Client: The target is the ASPIC/UnbV domain-containing protein from Geodia barretti.

Target sequence: MGPVFVWMNGGGENHWVTLVLKGRMGVDGTGSNADAVGARVHLNAGGRTQVQEVRAGSSYLSMDSIALEFGIGTAVMVDEIEVRWPSGRIQVIEDVPADQVVAIEEPGS

Starting nanobody, numbered sequentially: DVQLQASGGGSVQAGGSLRLSCVASQNIFEYFTAGWYRQVPGSQRERVALIFKDRIFYAGSVEGRFTISRDNAKNSIYLQMNNLKPEDSAVYYCRAQRSYKYWGQGTQVTVSS

A model of the two together, with the target as the first chain:
């Protein structure tokens, strides 16, 4: 058993999470468009819910997915992420540690 | 796809110890958020301990008594439960998650006074 790190409450640090959503169209040709344009995300952290929507990017030069950036204050974990995919699918991800980029792939049917 | 198998539950007297194990069918614990949850009948599952990379999280009710660990060579995570109390009695489940969640079958822990 190696050393144990105890996740310290932020202590004045600001935490974040970035979500990159990938629709099934880019995986198996079904479901939401590959860049997840139109997906609506409800993120609950630190007792607050934030809502963002994946919108078409302003850059011609990128074929990559659009990232959603959330600041979550002193919370060290996101309690819940609800993704409402353009296809109508609802996906819930729970207990996500802060300070990372999370790739979220649309579930199959 | 990914299968998780939890084991190590049992009955102990208060103050006793148990060690839970969760074995994955694939090497996922290095990169997934993994951990232990517990549930008593009629209640929601509650978070007990999580591990992600080098970060470990505990519920306040178990901090100092429970220790989560990971052995990537064995595709396993563990929960060492010391100084057990009757309120720790529950079905314990392991979970691993990135985009999708994978749950193990529960293992019963019963702590008698």
């Amino acid at each position: 058993m190696g050393p144990v790190f105890v996740w310290m409450n932020g202590g004045g640090e600001n935490h974040w999470v970035t979500l990159v959503l990938k629709g099934r169209m880019g995986v198996d040709g079904t479901g939401s468009n590959a860049d997840a344009v139109g997906a609506r995300v409800h993120l609950n952290a630190g007792g607050r819910t934030q809502v963002q929507e994946v919108r078409a990017g302003s850059s011609y030069l990128s074929m990559d997915s659009i990232a959603l950036e959330f600041g979550i204050g002193t919370a060290v974990m996101v309690d819940e992420i609800e993704v409402r995919w353009p296809s109508g699918r609802i996906q819930v991800i729970e207990d996500v540690p802060a300070d990372q980029v999370v790739a979220i792939e649309e579930p199959g049917s | 796809d990914v299968q998780l198998q939890a084991s190590g539950g049992g009955s102990v007297q208060a103050g006793g110890s148990l060690r839970l194990s969760c074995v994955a069918s694939q090497n996922i614990f290095e990169y997934f958020t993994a951990g232990w949850y517990r549930q008593v009948p009629g209640s929601q599952r509650e978070r007990v301990a999580l591990i992600f990379k080098d970060r470990i999280f505990y519920a306040g009710s178990v901090e100092g008594r429970f220790t989560i660990s990971r052995d990537n060579a064995k595709n396993s995570i563990y929960l060492q439960m010391n100084n057990l109390k009757p309120e720790d009695s529950a079905v314990y489940y392991c979970r691993a998650q990135r985009s999708y969640k994978y749950w193990g079958q529960g293992t019963q822990v019963t702590v008698s006074s």

Consultant: Every structure and binding effect discussed here is computed rather than measured.

Client: The first variant has F57Y and Y58L in CDR2, and Y100W in CDR3. F57 packs against target W7, V76, M77 and P97, Y58 has no steady contact, and Y100 touches target P107 and hydrogen-bonds to the E106 backbone.

Consultant: The combination is predicted to be beneficial and becomes the current lead. Y57 adds target F5, while L58 meets target V4 and forms backbone hydrogen bonds with F5 and W7. W100 keeps only the P107 contact, and framework R47 gains a salt bridge to target D79. Closer pairing with the target strand may explain the gain, though no substitution is isolated.

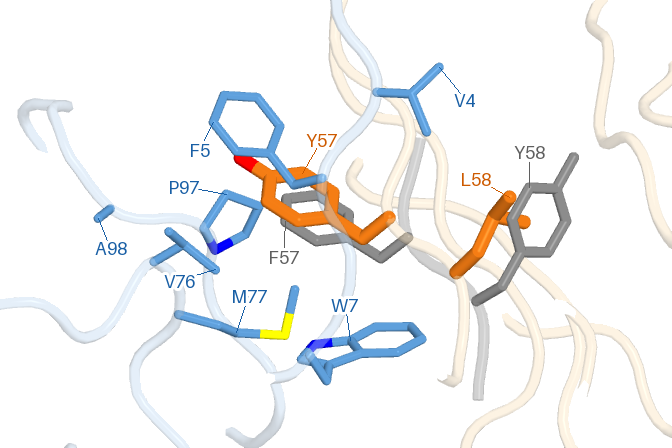
F57Y and Y58L near target V4, F5, W7 and M77, with old side chains gray, new ones orange and target residues blue. Dashes in these pictures mark polar contacts in a single prediction; the text counts only contacts that most of the models share.

Client: What about L50I with L58M? In CDR2, L50 rests against target W7 and M77, and L58 lies along V4, F5 and W7.

Consultant: That pair is predicted to be deleterious. I50 loses target W7, and M58 only grazes the strand, without the backbone bonds. Both replacements are hydrophobic, so shape probably matters here.

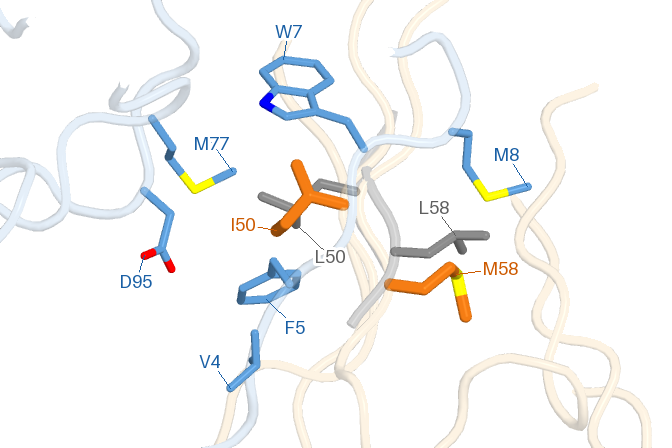
L50I and L58M beside target V4, F5, W7 and M77.

Client: And L50A, Y57W and R95F? L50 and Y57 share target W7 and M77, while CDR3's R95 bonds to the target E94 backbone and forms a salt bridge with D95.

Consultant: These are predicted to be strongly deleterious, leaving no reliable binding pose. Reshaping the hydrophobic contact or removing a positive charge from the acidic patch could each be responsible.

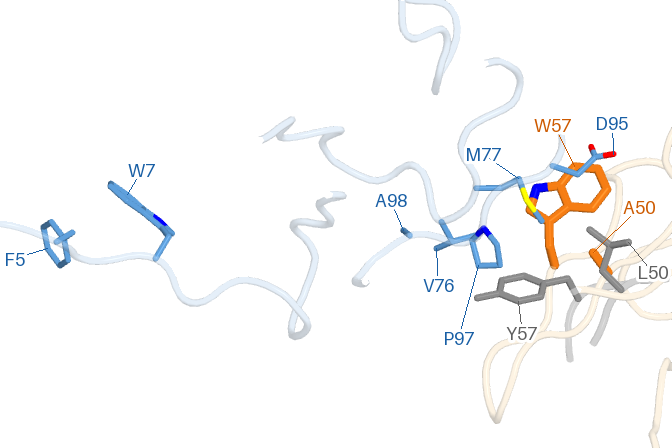
L50A and Y57W near target W7, M77 and P97.

Client: S99W stands alone. This CDR3 serine hydrogen-bonds through its backbone to target Q91, and also bonds to the backbones of A103 and E105.

Consultant: It is predicted to be deleterious. W99 keeps the Q91 bond and leans on target E105, but the other two bonds disappear, probably because they need serine's small side chain and hydroxyl.

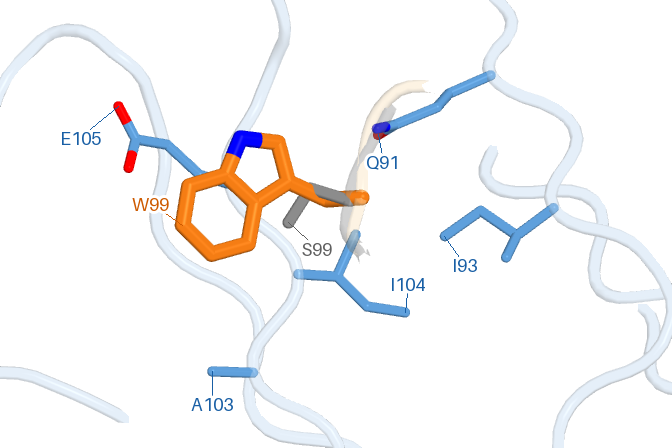
S99W beside target Q91, A103 and E105.

Client: Would S99K, replacing that same hydrogen-bonding serine, behave differently?

Consultant: Lysine is predicted to be strongly deleterious, and the binder cannot be placed with confidence. Despite the acidic target E105 nearby, the site seems to suit a short polar group.

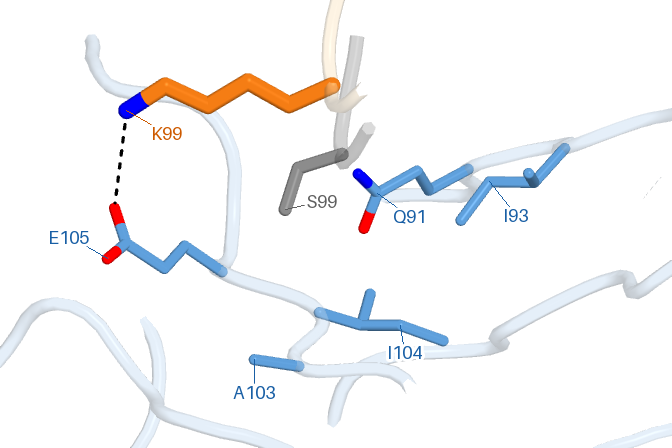
S99K near target Q91, A103 and E105.

Client: How about R98K in CDR3? R98 only brushes target I93.

Consultant: Although it preserves the charge, it is predicted to be strongly deleterious, with no dependable pose. The contacts don't explain this.

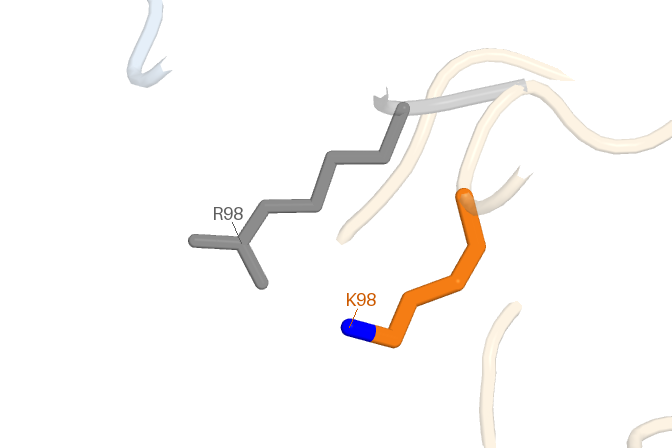
R98K, with no target residue close enough to be drawn.

Client: Next are Y31F and K101M. Y31 in CDR1 has no steady contact, and K101 in CDR3 forms a salt bridge with target E94.

Consultant: Together they are predicted to be beneficial, and both enter the current lead. F31 still makes no steady contact, while M101 packs against target I93 and E94. Binder R95 trades its salt bridge for a bond to the target D95 backbone. Nonpolar packing may outweigh the lost charge pairs, though F31 could contribute indirectly.

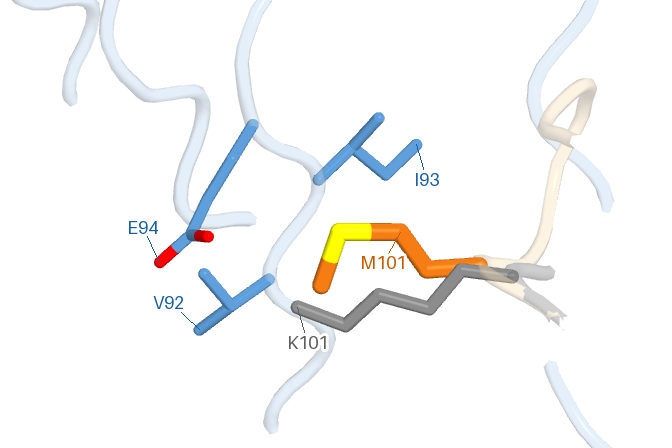
K101M beside target V92, I93 and E94.

Client: What do D54N and R95G do? D54 in CDR2 touches target G2 and pairs with its backbone, and R95 bonds to the backbones of target E94 and D95.

Consultant: They are predicted to be strongly deleterious, and no credible pose emerges. Glycine cannot replace arginine's long hydrogen-bonding side chain, which makes R95G the likelier cause, but the two aren't separated.

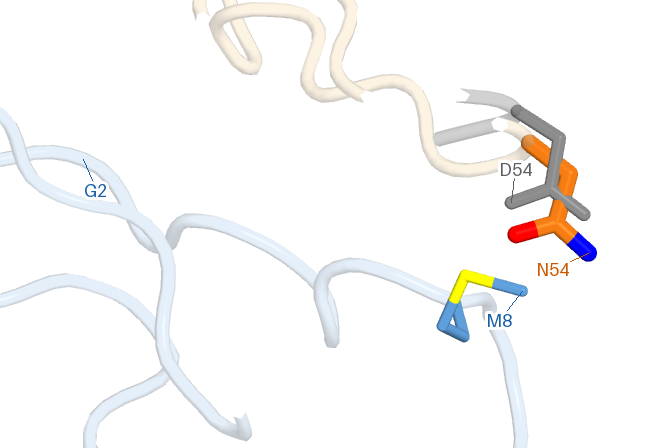
D54N near target G2 and M8.

Client: Take R55H with W100F. R55 in CDR2 lies against target P3 and F5 and bonds to the A98 backbone, while W100 touches target P107.

Consultant: The result is predicted to be neutral, so neither is carried forward. Both positions keep their packing, but H55 lacks the A98 bond, and binder Q97 loses its bond to target E94. Opposing effects could be cancelling.

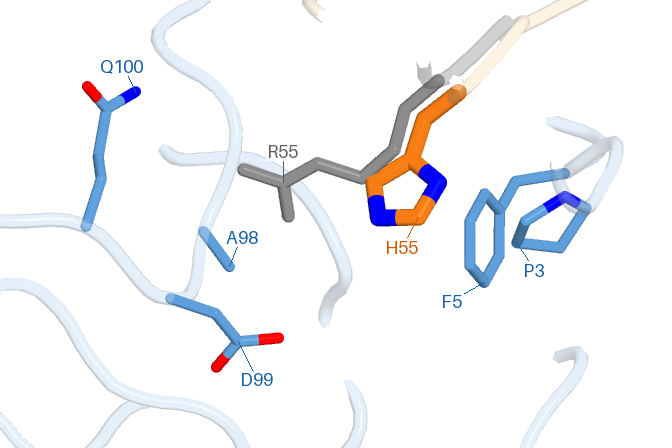
R55H near target P3, F5 and A98.

Client: And F52G, Y57K and R98I? F52 in CDR2 covers target P97 and Q100, Y57 sits among target F5, W7, V76, M77 and P97, and R98 grazes target I93.

Consultant: This set is predicted to be strongly deleterious, with no trustworthy pose. Stripping two aromatic rings from a largely hydrophobic surface is a plausible cause, and losing R98 may add to it.

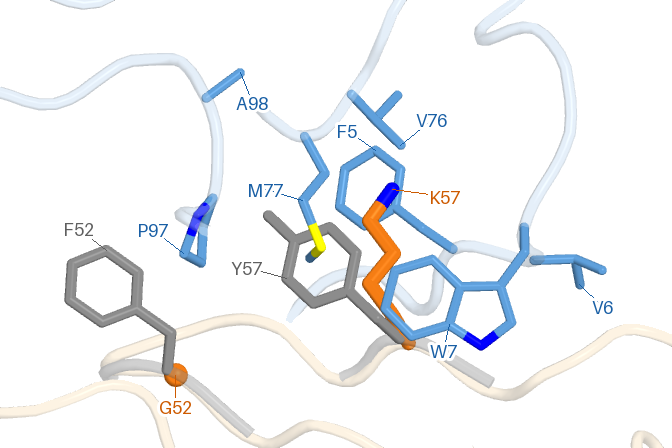
F52G and Y57K near target W7, M77 and P97, with the variant laid onto the earlier design's pose.

Client: Consider L50K, D54Y and M101T. L50 contacts target W7 and M77, D54 pairs with target G2, and M101 covers target I93 and E94.

Consultant: The trio is predicted to be strongly deleterious, and the binder shifts. K50 forms salt bridges with target D79 and D95 but leaves W7, and binder R47 loses its bridge to D79. Y54 has no steady contact, and T101 scarcely reaches target I93. The new charge pairs apparently cannot repay the lost packing.

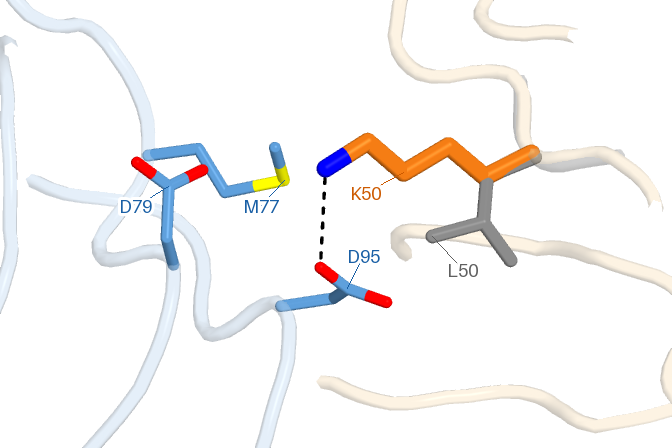
L50K near target M77, D79 and D95, with the old binder laid onto the new pose.

Client: What about D54S alone, where the aspartate touches target G2 and pairs with its backbone?

Consultant: That is predicted to be neutral, and the current lead keeps D54. Serine loses the packing but retains the backbone bond, suggesting that the acidic side chain matters little.

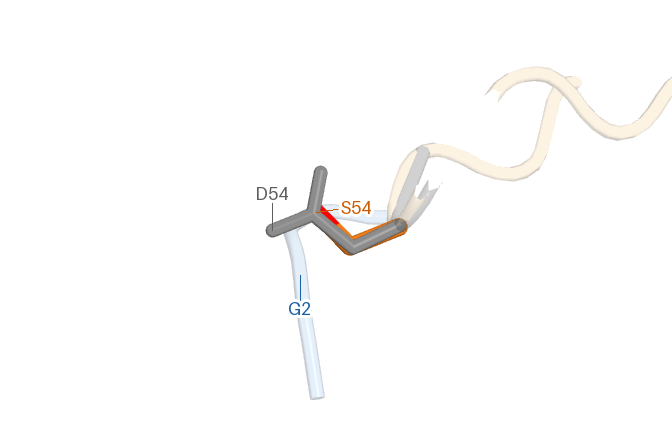
D54S beside target G2.

Client: How do R55S and Y57F fare? R55 contacts target P3, F5 and A98, and Y57 sits in the patch around target W7.

Consultant: They are predicted to be strongly deleterious, yielding no convincing pose. The starting design has a pose with F57, so shortening R55 may be the problem, although tyrosine's hydroxyl could also matter in this background.

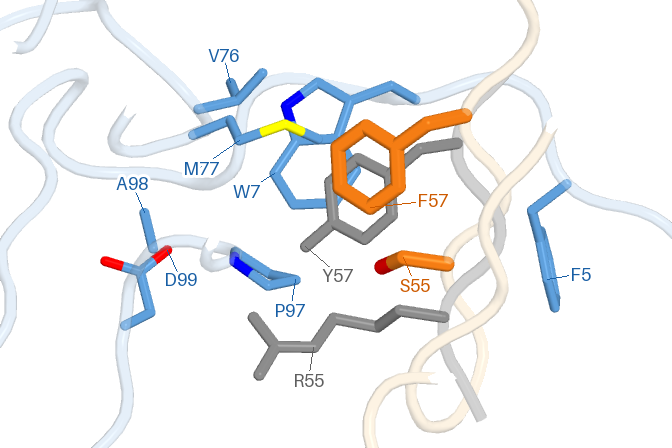
R55S and Y57F near target F5, W7, P97 and A98.

Client: And W100F by itself? The tryptophan touches only target P107.

Consultant: Alone it is predicted to be beneficial, and it joins the current lead. F100 lies against target E105, E106 and P107, and binder S99 gains packing on E105. The smaller ring seems to settle closer, which also suggests that R55H offset it earlier.

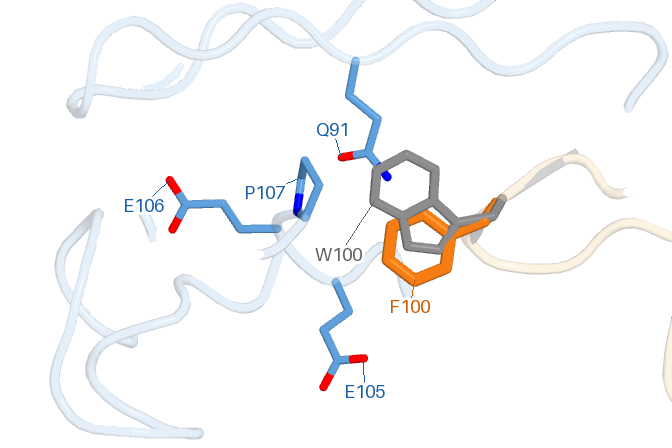
W100F beside target E105, E106 and P107.

Client: Now F32Y with Q97M. F32 in CDR1 has no steady contact, while Q97 in CDR3 touches target I93 and bonds to the E94 backbone.

Consultant: This variant is predicted to be deleterious. Y32 makes no steady contact either, and M97 packs against target I93 and V96 but loses the E94 bond. Binder L58 and S99 each lose a hydrogen bond too. Glutamine's amide may help align the interface.

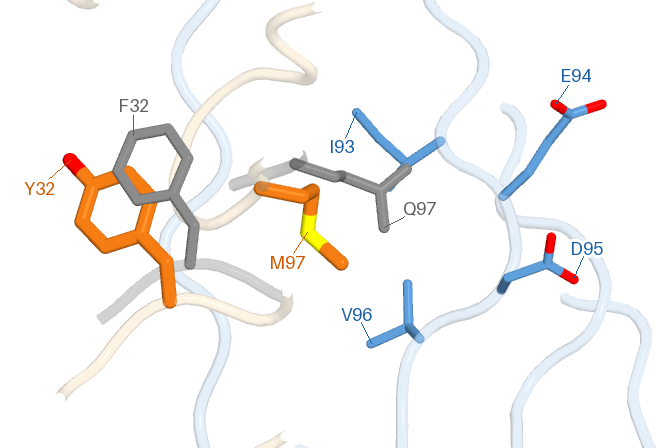
F32Y and Q97M, with target I93, E94 and V96.

Client: Suppose Q97M comes with K53G instead? Q97 contacts target I93 and E94, and K53 in CDR2 has no steady partner.

Consultant: That pairing is predicted to be strongly deleterious, and the pose becomes uncertain. Glycine might loosen CDR2, compounding the loss of the amide.

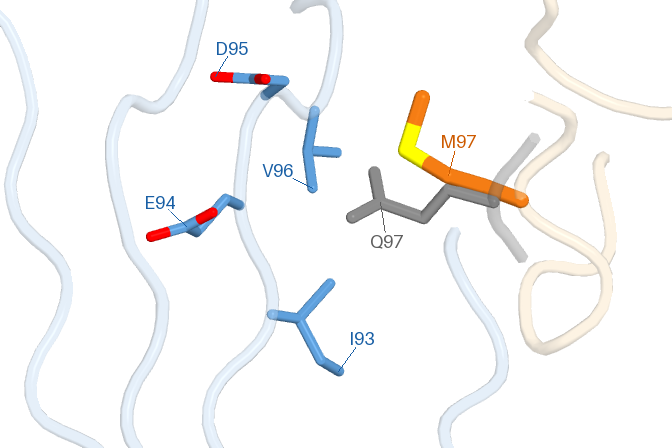
Q97M near target I93, E94 and V96.

Client: What of I56V and L58P in CDR2? Both original residues touch target V4, with I56 backbone-bonded to target P3 and F5, and L58 to F5 and W7.

Consultant: The change is predicted to be neutral and is not kept. The pose shifts, both positions lose steady contact, and binder R55 gains a salt bridge to target D99. Proline lacks the backbone NH used in strand pairing, so the new arrangement may be compensating.

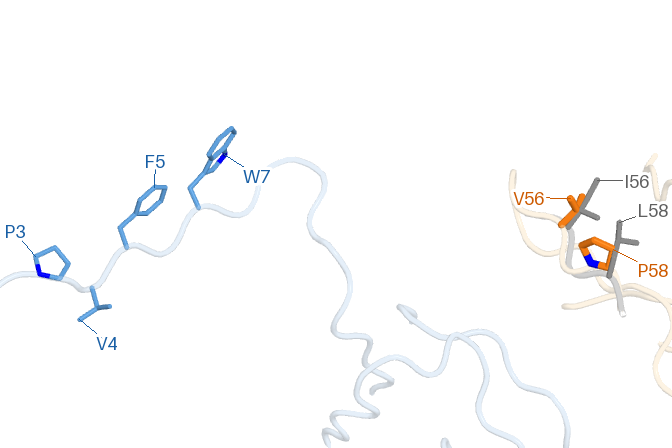
I56V and L58P beside target P3, V4, F5 and W7.

Client: And F32Y, K53G and Q97M together? Of the original residues, only Q97 has steady contacts, with target I93 and E94.

Consultant: They are predicted to be strongly deleterious, without a reliable pose. Adding K53G worsens the F32Y and Q97M pair, which suggests an indirect role for K53, perhaps in shaping its loop.

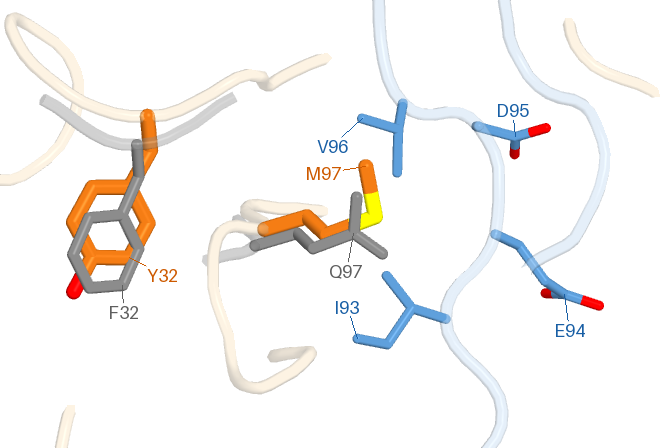
F32Y and Q97M, shown with target I93, E94, D95 and V96.

Client: Which design comes out best overall?

Consultant: The current lead, which differs from the start by Y31F, F57Y, Y58L, Y100F and K101M. It is predicted to bind far better, though its modelled interface is only moderately confident.

Final sequence: DVQLQASGGGSVQAGGSLRLSCVASQNIFEFFTAGWYRQVPGSQRERVALIFKDRIYLAGSVEGRFTISRDNAKNSIYLQMNNLKPEDSAVYYCRAQRSFMYWGQGTQVTVSS

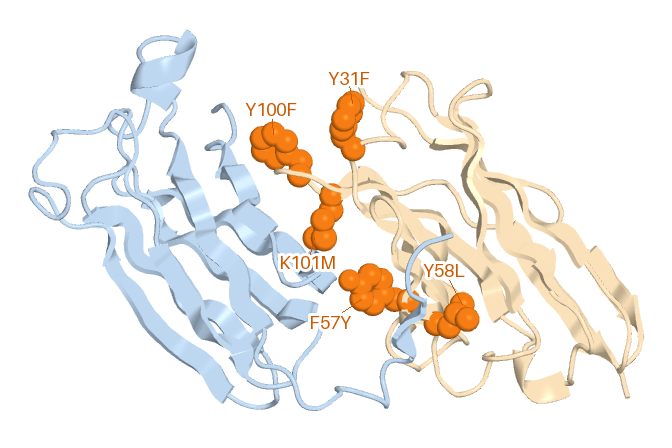
The final complex, with the target pale blue, the binder pale orange and side chains that differ from the start as orange spheres.

Client: So what does this target want from a binder?

Consultant: The predictions favor hydrophobic and aromatic side chains, namely binder L50, F52 and Y57, over the target patch formed by W7, M77 and P97. Beside them, binder residues 54, 56 and 58 pair with the target backbone between G2 and W7, although a shifted pose lacking much of that pairing does about as well. Binder R55 reaches the target A98 backbone, and Y37 and R47 meet acidic target D95, with R47 also bridging to D79.

In CDR3, they favor the hydrogen-bonding side chains of R95, Q97 and small S99 against the target backbone, with phenylalanine at 100 and methionine at 101 for packing. They disfavor large residues at binder 99 and combinations that put charge at 50 or 57, remove R95's side chain or replace Q97's amide. Binder R98 and K53 are also best retained, even though they make little direct contact.